# Nanobody substitutions against an Oscillatoriales secretion activating protein

Target, secretion activating protein from Oscillatoriales: MSEYPEAFKTALKFTLKWEAGVGDPRDLAGTVNYGISQPTYDTYLRGKNLPSKSVLQITQSEVEQVYYEQYWKPCLADLMVLPLAVAHFDTAVNFSVRGSLEFLQEAIGGLTVDGNFGAKSKTALEKANNLQTAQRYCQGRIDYRYQRVKANPSQEIFLAGWLRRDQDLLRYVNELGGLTTPKPTPKPVSQTEIFSKIEQAIRLLQEAVDLLKKQ

Starting nanobody (both chains are numbered sequentially): QVQLVESGGGLVQAGGSLRLSCTASGRTISDFNMAWFRQAPGKERDRVSAIFADGGSTWYHDSVKGRFTISRDNAKNTVYLQMNSLKPEDTAVYYCAADDNPGKVGAEYYQYWGQGTQVTVSS

Structure prediction before any mutation:
């Protein structure tokens, strides 16, 4: 069994925090474990000449191998310093490998943004392989979510969840780069904080109503 | 990059049929997991059917199995949802969606969405 780079293990730990969860058990094609769908697991097993089995039986070793082979290696994260590799790997998982290379070209700058990461792109990466590029990368993800909702308002239902992940990624990238996040100081409750707590209370009440409607 | 346009919605009596179409531009639909979702007022958006990039495997929500059929025509870059034996509970806005990350199936991963087409089934 291959030993994986520490950077990959670090990136995967972040990504699995957001990919962990149980899929709808009534949907065999949507059955998901550790963010891996049954069809993806079937392809993995077939490629290893292994018998079919439920993705609910997937092992930790298999999870690592799927994410390494299908995302980490193809997105070229091995070329990057840790903060950039983490942002890029998570983006490959969230948007696809092709999408992640487009975000990378945009964050580097001065490149055609087409997902074709050839020699010109690799040379430019060598000069931009740093925390600043990782920060621009994360902001680019956030900006893209707003752009998608503007272009198609029906996607607004996903925006809050998308932004929670994207902002957590930026926070983590800064942490990996040695930037400390200022601790909140004890202060009188601001008007913004009051509105935030009110919004949270409204969401909780709506969730309870929605649960009642599903009975 | 990719735009999806639904058509074929409308008003139909219970027991009737409609065929929804979703035409893509920008990229070839055979490279995507394609899905139909629906959302009734006050309800969550649910996946109704999907046709996967892996050679065209299909999936159907239990509430529509045997009544709805998803298909695609790569030459027209179009996905269809044939809806037969329609019921009032099928009333919703129907959305076409495409996901170019073939390893993911959740609605939150679908990056490309149509604007929706209204289907209303009168009792």
């Amino acid at each position: 069994m291959s030993e994986y780079p520490e950077a990959f293990k670090t990136a995967l730990k972040f990504t699995l925090k957001w990919e962990a969860g149980v899929g709808d058990p009534r949907d065999l094609a949507g059955t998901v474990n550790y963010g891996i769908s049954q069809p993806t697991y079937d392809t993995y097993l077939r490629g290893k000449n292994l018998p079919s089995k439920s993705v609910l039986q997937i092992t930790q070793s298999e999870v690592e191998q799927v994410y390494y082979e299908q995302y980490w290696k193809p997105c070229l994260a091995d070329l990057m310093v840790l903060p950039l590799a983490v942002a890029h790997f998570d983006t490959a998982v969230n948007f696809s490998v092709r999408g992640s290379l487009e975000f990378l070209q945009e964050a580097i700058g001065g490149l055609t943004v087409d997902g074709n990461f050839g020699a010109k792109s690799k040379t430019a990466l060598e000069k931009a392989n740093n925390l600043q590029t990782a920060q621009r990368y994360c902001q680019g993800r956030i900006d893209y979510r707003y752009q998608r909702v503007k272009a198609n308002p029906s996607q607004e239902i996903f925006l809050a969840g998308w932004l929670r992940r994207d902002q957590d990624l930026l926070r983590y990238v800064n942490e990996l780069g040695g930037l400390t996040t200022p601790k909140p100081t004890p202060k009188p409750v601001s008007q913004t904080e009051i509105f935030s707590k009110i919004e949270q209370a409204i969401r909780l009440l709506q969730e309870a109503v929605d649960l009642l409607k599903k009975q | 990059q990719v735009q999806l346009v639904e058509s074929g919605g409308g008003l139909v009596q219970a027991g009737g049929s409609l065929r929804l179409s979703c035409t893509a531009s920008g990229r070839t639909i055979s490279d995507f997991n394609m899905a139909w979702f629906r959302q009734a007022p006050g309800k969550e958006r649910d996946r109704v059917s999907a046709i996967f990039a892996d050679g065209g495997s299909t999936w159907y929500h239990d509430s529509v199995k045997g009544r709805f059929t998803i298909s695609r025509d790569n030459a027209k870059n179009t996905v269809y949802l044939q809806m037969n034996s329609l019921k009032p509970e099928d009333t919703a806005v129907y959305y076409c969606a495409a996901d170019d990350n073939p390893g993911k199936v959740g609605a939150e991963y679908y990056q490309y969405w149509g604007q929706g087409t209204q289907v209303t089934v009168s009792s």

Every structure and binding effect described here is a computational prediction, not a measurement.

## CDR3 and the target's central surface

The first mutant is N101→Q in the binder's CDR3. N101 hydrogen-bonds to target Y71 and the V93 backbone, and rests against S96. Versus the starting design, the mutant is predicted to bind far worse. It finds no reliable binding position, which suggests that the site cannot accommodate an amide with longer reach.

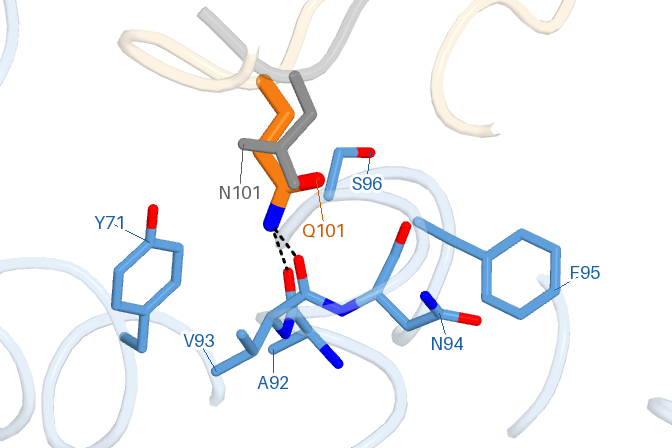
N101→Q near target Y71 and V93 to S96, with the old side chain gray, the new one orange and target residues blue. In every panel, a dashed line is a polar contact in that particular model; the text goes by what most predictions agree on, which may be fewer bonds.

Q111→E changes a CDR3 residue that hydrogen-bonds to the target's F95 backbone. The modelled complex appears more stable, making this the best design so far. E111 now hydrogen-bonds to target Y144 and lies against R148, whose positive charge probably suits a carboxylate.

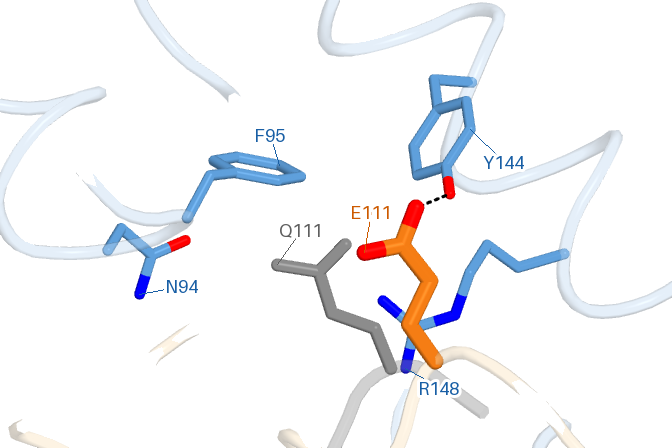
Q111→E with target F95, Y144 and R148.

D100→E and G103→N come together in CDR3. D100 only grazes target F95 and S96, while G103 skims S37, T40 and Y71. The pair is predicted to favor binding, and both are kept. E100 hydrogen-bonds to target S96 and reaches R98. N103 settles against G35 and I36 and hydrogen-bonds to S37, T40, Q70 and Y71. Filling that polar niche plausibly helps, but this mutant cannot apportion the credit.

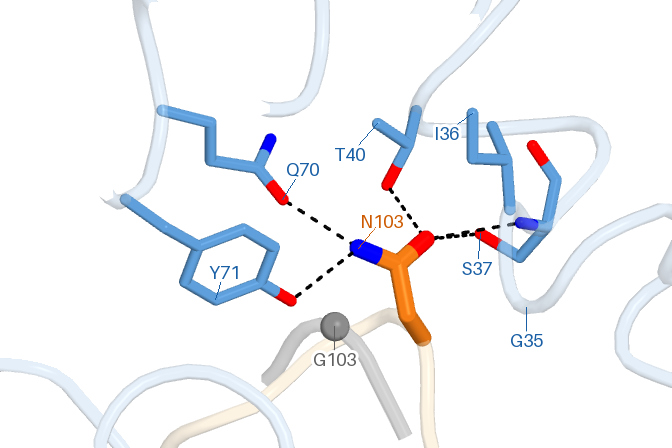
G103→N with target G35, I36, S37, T40, Q70 and Y71.

Y109→H swaps a CDR3 ring that, in the best design so far, only brushes target N94. It is a probable wash and is not kept. Histidine makes equally little contact, so neither ring seems to contribute much.

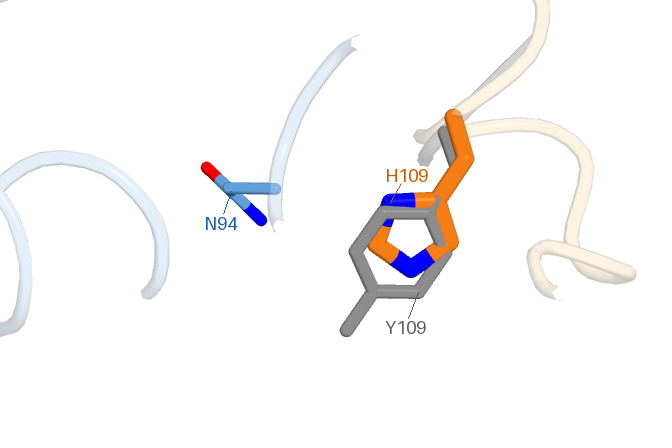
Y109→H beside target N94.

## CDR3, CDR2 and the target's L28 to P39 stretch

V105→A trims a CDR3 side chain that sits against target V32. The computed verdict is destabilizing for binding. Alanine only grazes target D27 and L28, and binder E100 loses its bond to S96. It is probably too small to maintain the hydrophobic contact with V32.

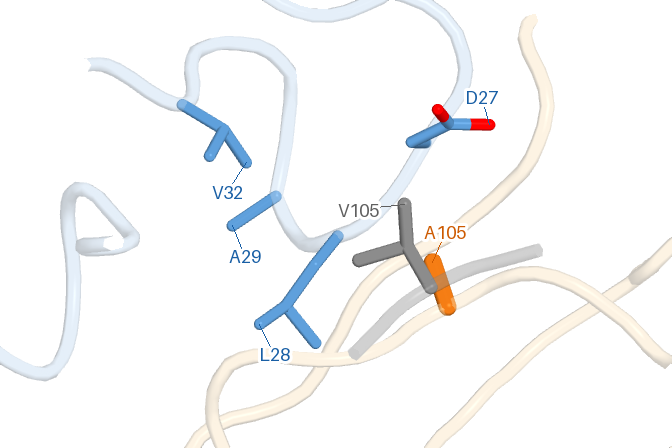
V105→A with target D27, L28 and V32.

Next, F52→T in CDR2 accompanies N101→D. F52 leans on target P39, and N101 bonds to Y71 and the V93 and F95 backbones. The mutant is predicted to bind about as well as the best design so far, and neither change is kept. T52 has no lasting target contact, while D101 retains the Y71 bond. Binder K104 takes over the backbone bonds but gives up its salt bridge to target E19, so gains and losses may cancel.

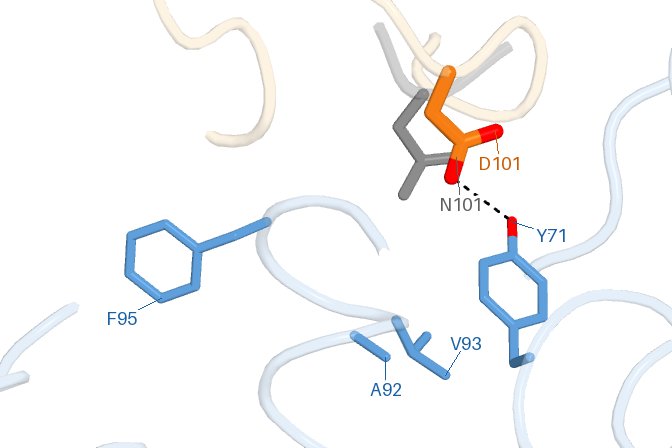
N101→D with target Y71, V93 and F95.

V105→Y puts a large ring in place of the valine touching target V32. The predicted complex appears less stable. Tyrosine still meets V32, reaches A29 and hydrogen-bonds to S37, but binder K104 comes away from target N94. Taken with the alanine result, this suggests a space sized for valine.

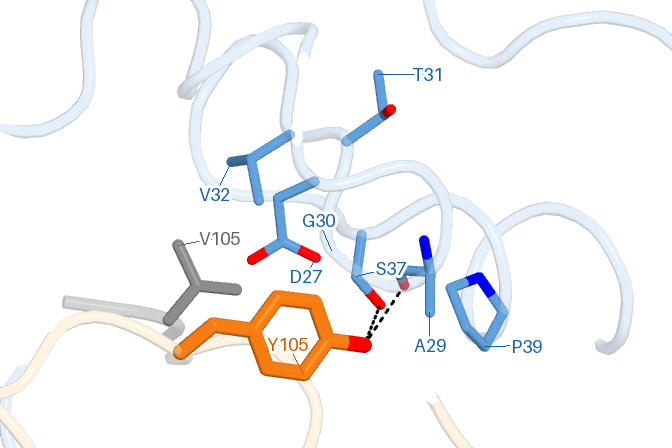
V105→Y with target A29, V32 and S37.

G106→K adds a side chain at a CDR3 position with no persistent target contact. It is predicted to disfavor binding. Lysine finds no partner either, while binder K104 loses its E19 salt bridge and binder N101 its bond to the F95 backbone. Glycine may permit a loop shape that lysine disturbs.

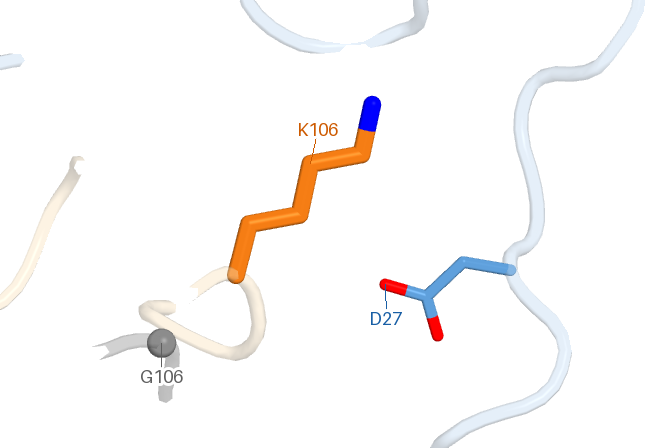
G106→K near target D27.

F52→W enlarges the CDR2 ring resting on target P39. This is a probable improvement and becomes the best design so far. Tryptophan stays on P39 and binder S57 joins it there, although binder E100 loses its S96 bond. Proline stacks well on aromatic faces, and the broader indole likely covers it better.

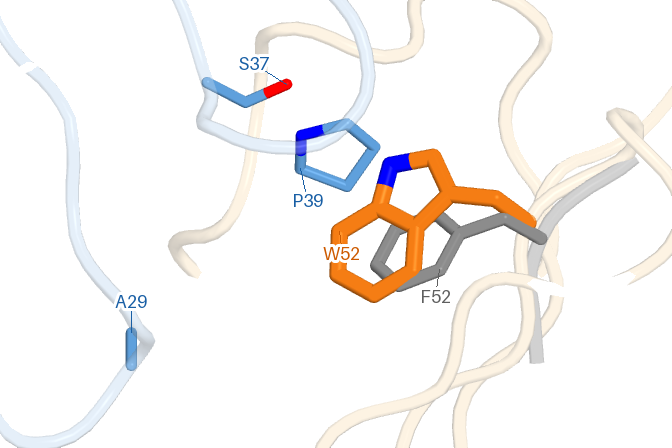
F52→W with target A29, S37 and P39.

## Contacts around target R98, V32 and P39

E100→V replaces the CDR3 glutamate lying against target R98. The computed verdict is strongly destabilizing for binding. Valine only skims F95 and S96; binder R27 also parts from R98, and binder R47 from target A29. A short, uncharged branch presumably cannot replace a long acidic side chain beside arginine.

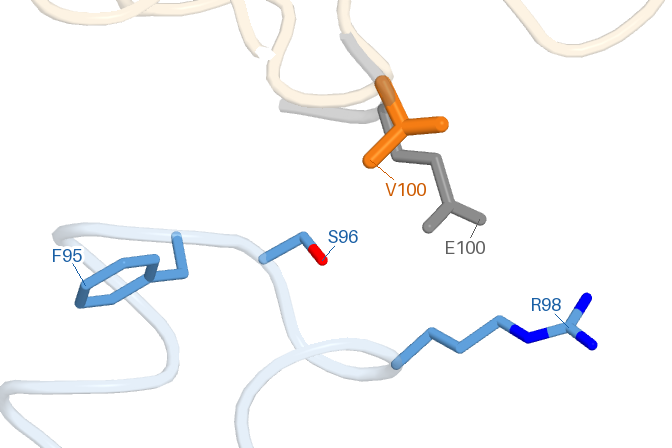
E100→V with target F95, S96 and R98.

V105→Y returns, now with W52 present and the valine contacting target A29 and V32. Versus the best design so far, it is predicted to bind far worse. The ring spreads over target D27, G30, V32 and S37 and bonds to the G30 backbone. However, binder R47 loses A29 and binder W59 loses G30, so tyrosine seems to gain contacts by displacing its neighbors.

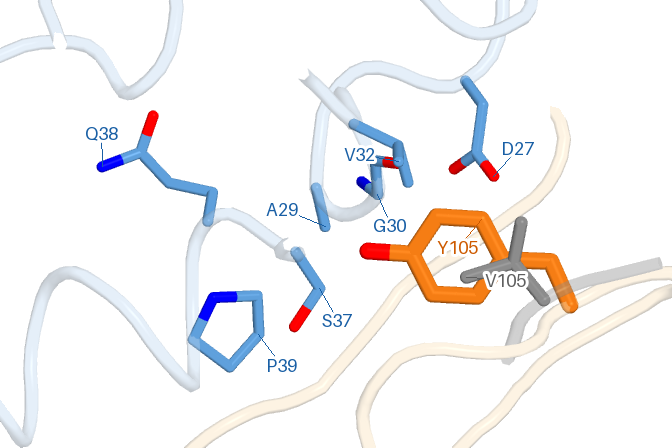
V105→Y with target D27, A29, G30, V32 and S37.

W52→H shrinks the ring on target P39. The modelled complex appears much less stable. Histidine still touches P39, but binder S57 no longer does. A smaller, more polar ring probably covers proline less well, though the contacts hardly explain so large a drop, given that threonine was tolerated alongside N101→D.

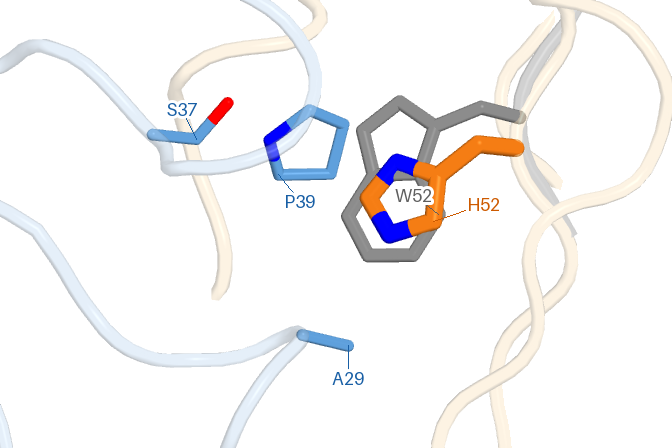
W52→H with target S37 and P39.

R27→Y, in the binder's CDR1, removes an arginine that touches target R98 despite their like charges. The substitution is predicted to disfavor binding. Tyrosine makes no lasting target contact, and binder W59 and H61 lose target L28. Those losses may outweigh any relief from repulsion.

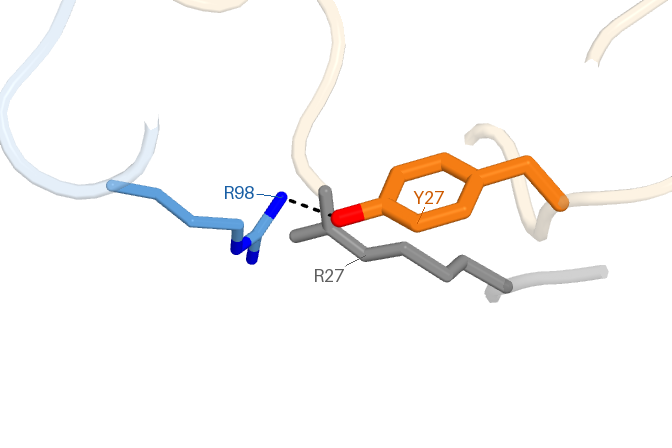
R27→Y near target R98.

## The polar sites and the edges of the interface

N101→L and K104→L make the middle of CDR3 more hydrophobic. N101 bonds to target Y71 and the V93 and F95 backbones, while K104 forms the E19 salt bridge and touches N94. The pair is a probable severe impairment. No dependable bound arrangement emerges, likely because leucines can supply neither hydrogen bonds nor charge.

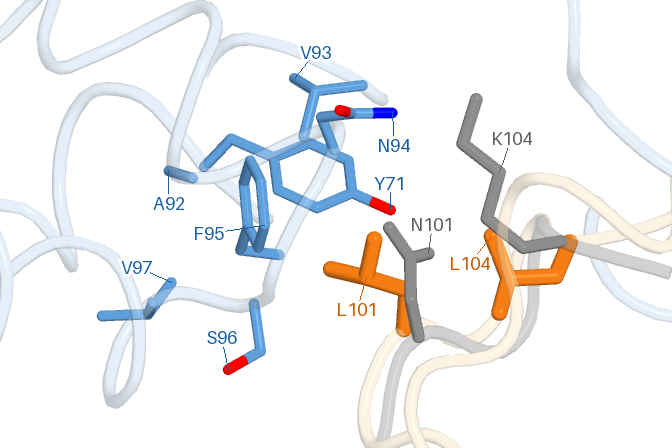
N101→L and K104→L with target Y71 and V93 to S96.

S57→Y in CDR2 comes with E100→I. S57 touches target P39, and E100 touches R98. The computed verdict is strongly destabilizing for binding. The nanobody shifts, with Y57 hydrogen-bonding to target D42 and R46 and I100 resting on S96. Binder R27 and R47 lose the same contacts as with E100→V, making position 100 a suspect, but the tyrosine's own effect is unresolved.

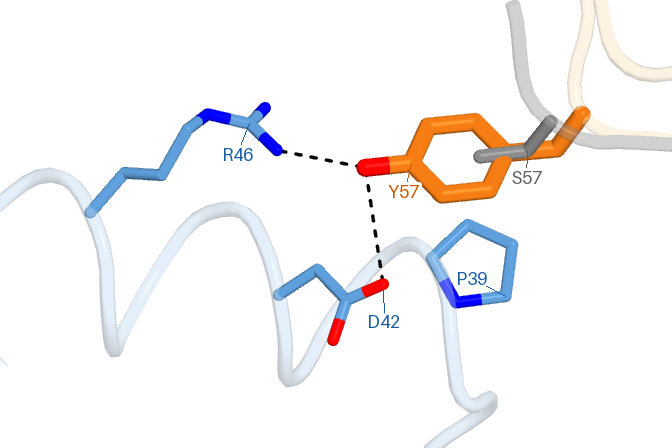
S57→Y with target P39, D42 and R46.

N101→L alone replaces the asparagine bonded to target Y71 and the V93 and F95 backbones. It is predicted to bind worse than the best design so far. Leucine fits against N94, F95 and S96 but forms no hydrogen bonds, so similar size seems insufficient without polarity. The milder loss than with both leucines suggests that binder K104 matters too.

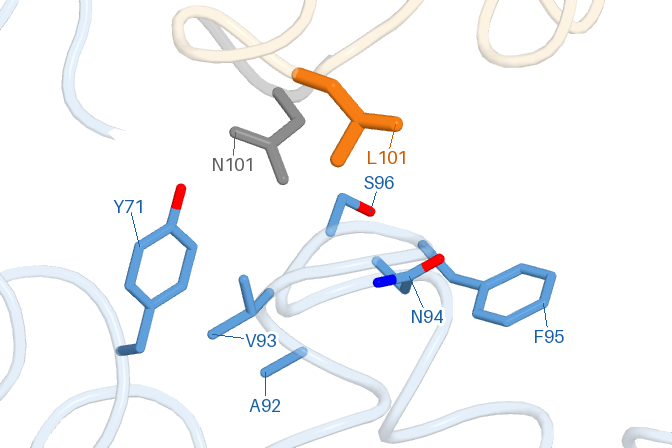
N101→L with target Y71 and V93 to S96.

N103→G undoes an earlier substitution, removing the side chain that bonds to target S37, T40 and Y71. The predicted complex appears far less stable. Glycine offers only a backbone bond to T40, and a new salt bridge from binder D54 to target R46 does not compensate. This isolates N103 as an important contributor, probably through its hydrogen bonds.

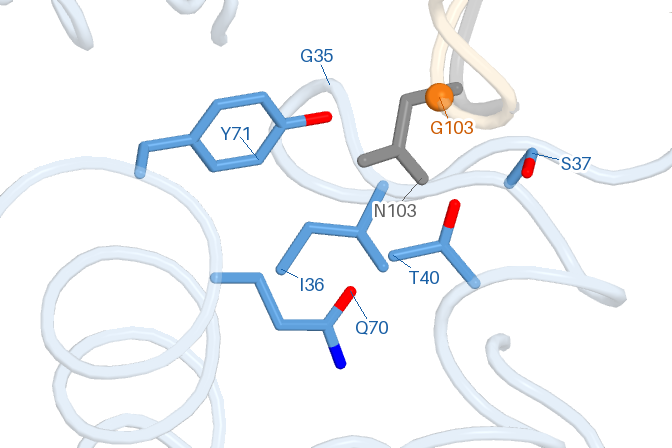
N103→G with target G35, I36, S37, T40 and Y71.

A107→M lengthens a CDR3 residue resting on target F158. It is predicted to disfavor binding. Methionine still contacts F158, but binder E108 loses its backbone bond to target W162, suggesting that the bulk nudges the loop away.

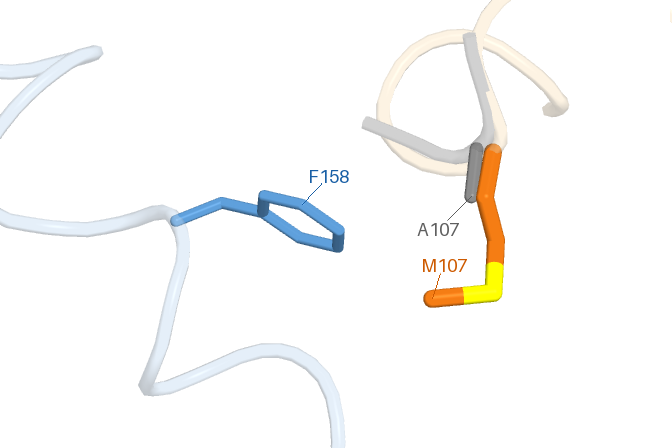
A107→M against target F158.

## What this target wants

The best design overall carries F52→W, D100→E, G103→N and Q111→E, and is predicted to bind far better than the starting nanobody.

Final sequence: QVQLVESGGGLVQAGGSLRLSCTASGRTISDFNMAWFRQAPGKERDRVSAIWADGGSTWYHDSVKGRFTISRDNAKNTVYLQMNSLKPEDTAVYYCAADENPNKVGAEYYEYWGQGTQVTVSS

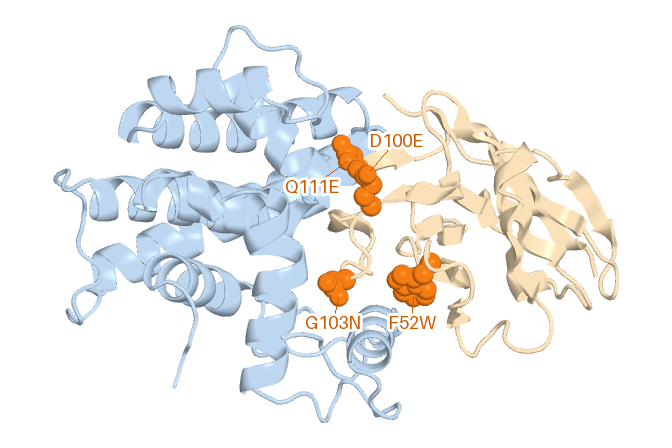
The final complex, with the target pale blue, the binder pale orange and the side chains that differ from the start as orange spheres.

The predictions favor a polar CDR3 core. Binder position 101 wants a short hydrogen-bonding side chain, preferably asparagine, facing target Y71 and the V93 and F95 backbones. N103 suits the target's S37, T40 and Y71, and K104 pairs with target E19. Glutamates at binder positions 100 and 111 suit target R98 and the Y144/R148 patch, respectively.

Around that core, the predictions favor closely fitted side chains on the binder: tryptophan at 52 over target P39, valine at 105 against V32, and alanine at 107 against F158. Binder G106 and R27 are best retained, while position 109 tolerates histidine.

They disfavor hydrophobic replacements at binder positions 100, 101 and 104, a longer amide at 101, glycine at 103, histidine at 52, and extra bulk at 105 to 107, even where that bulk adds contacts of its own.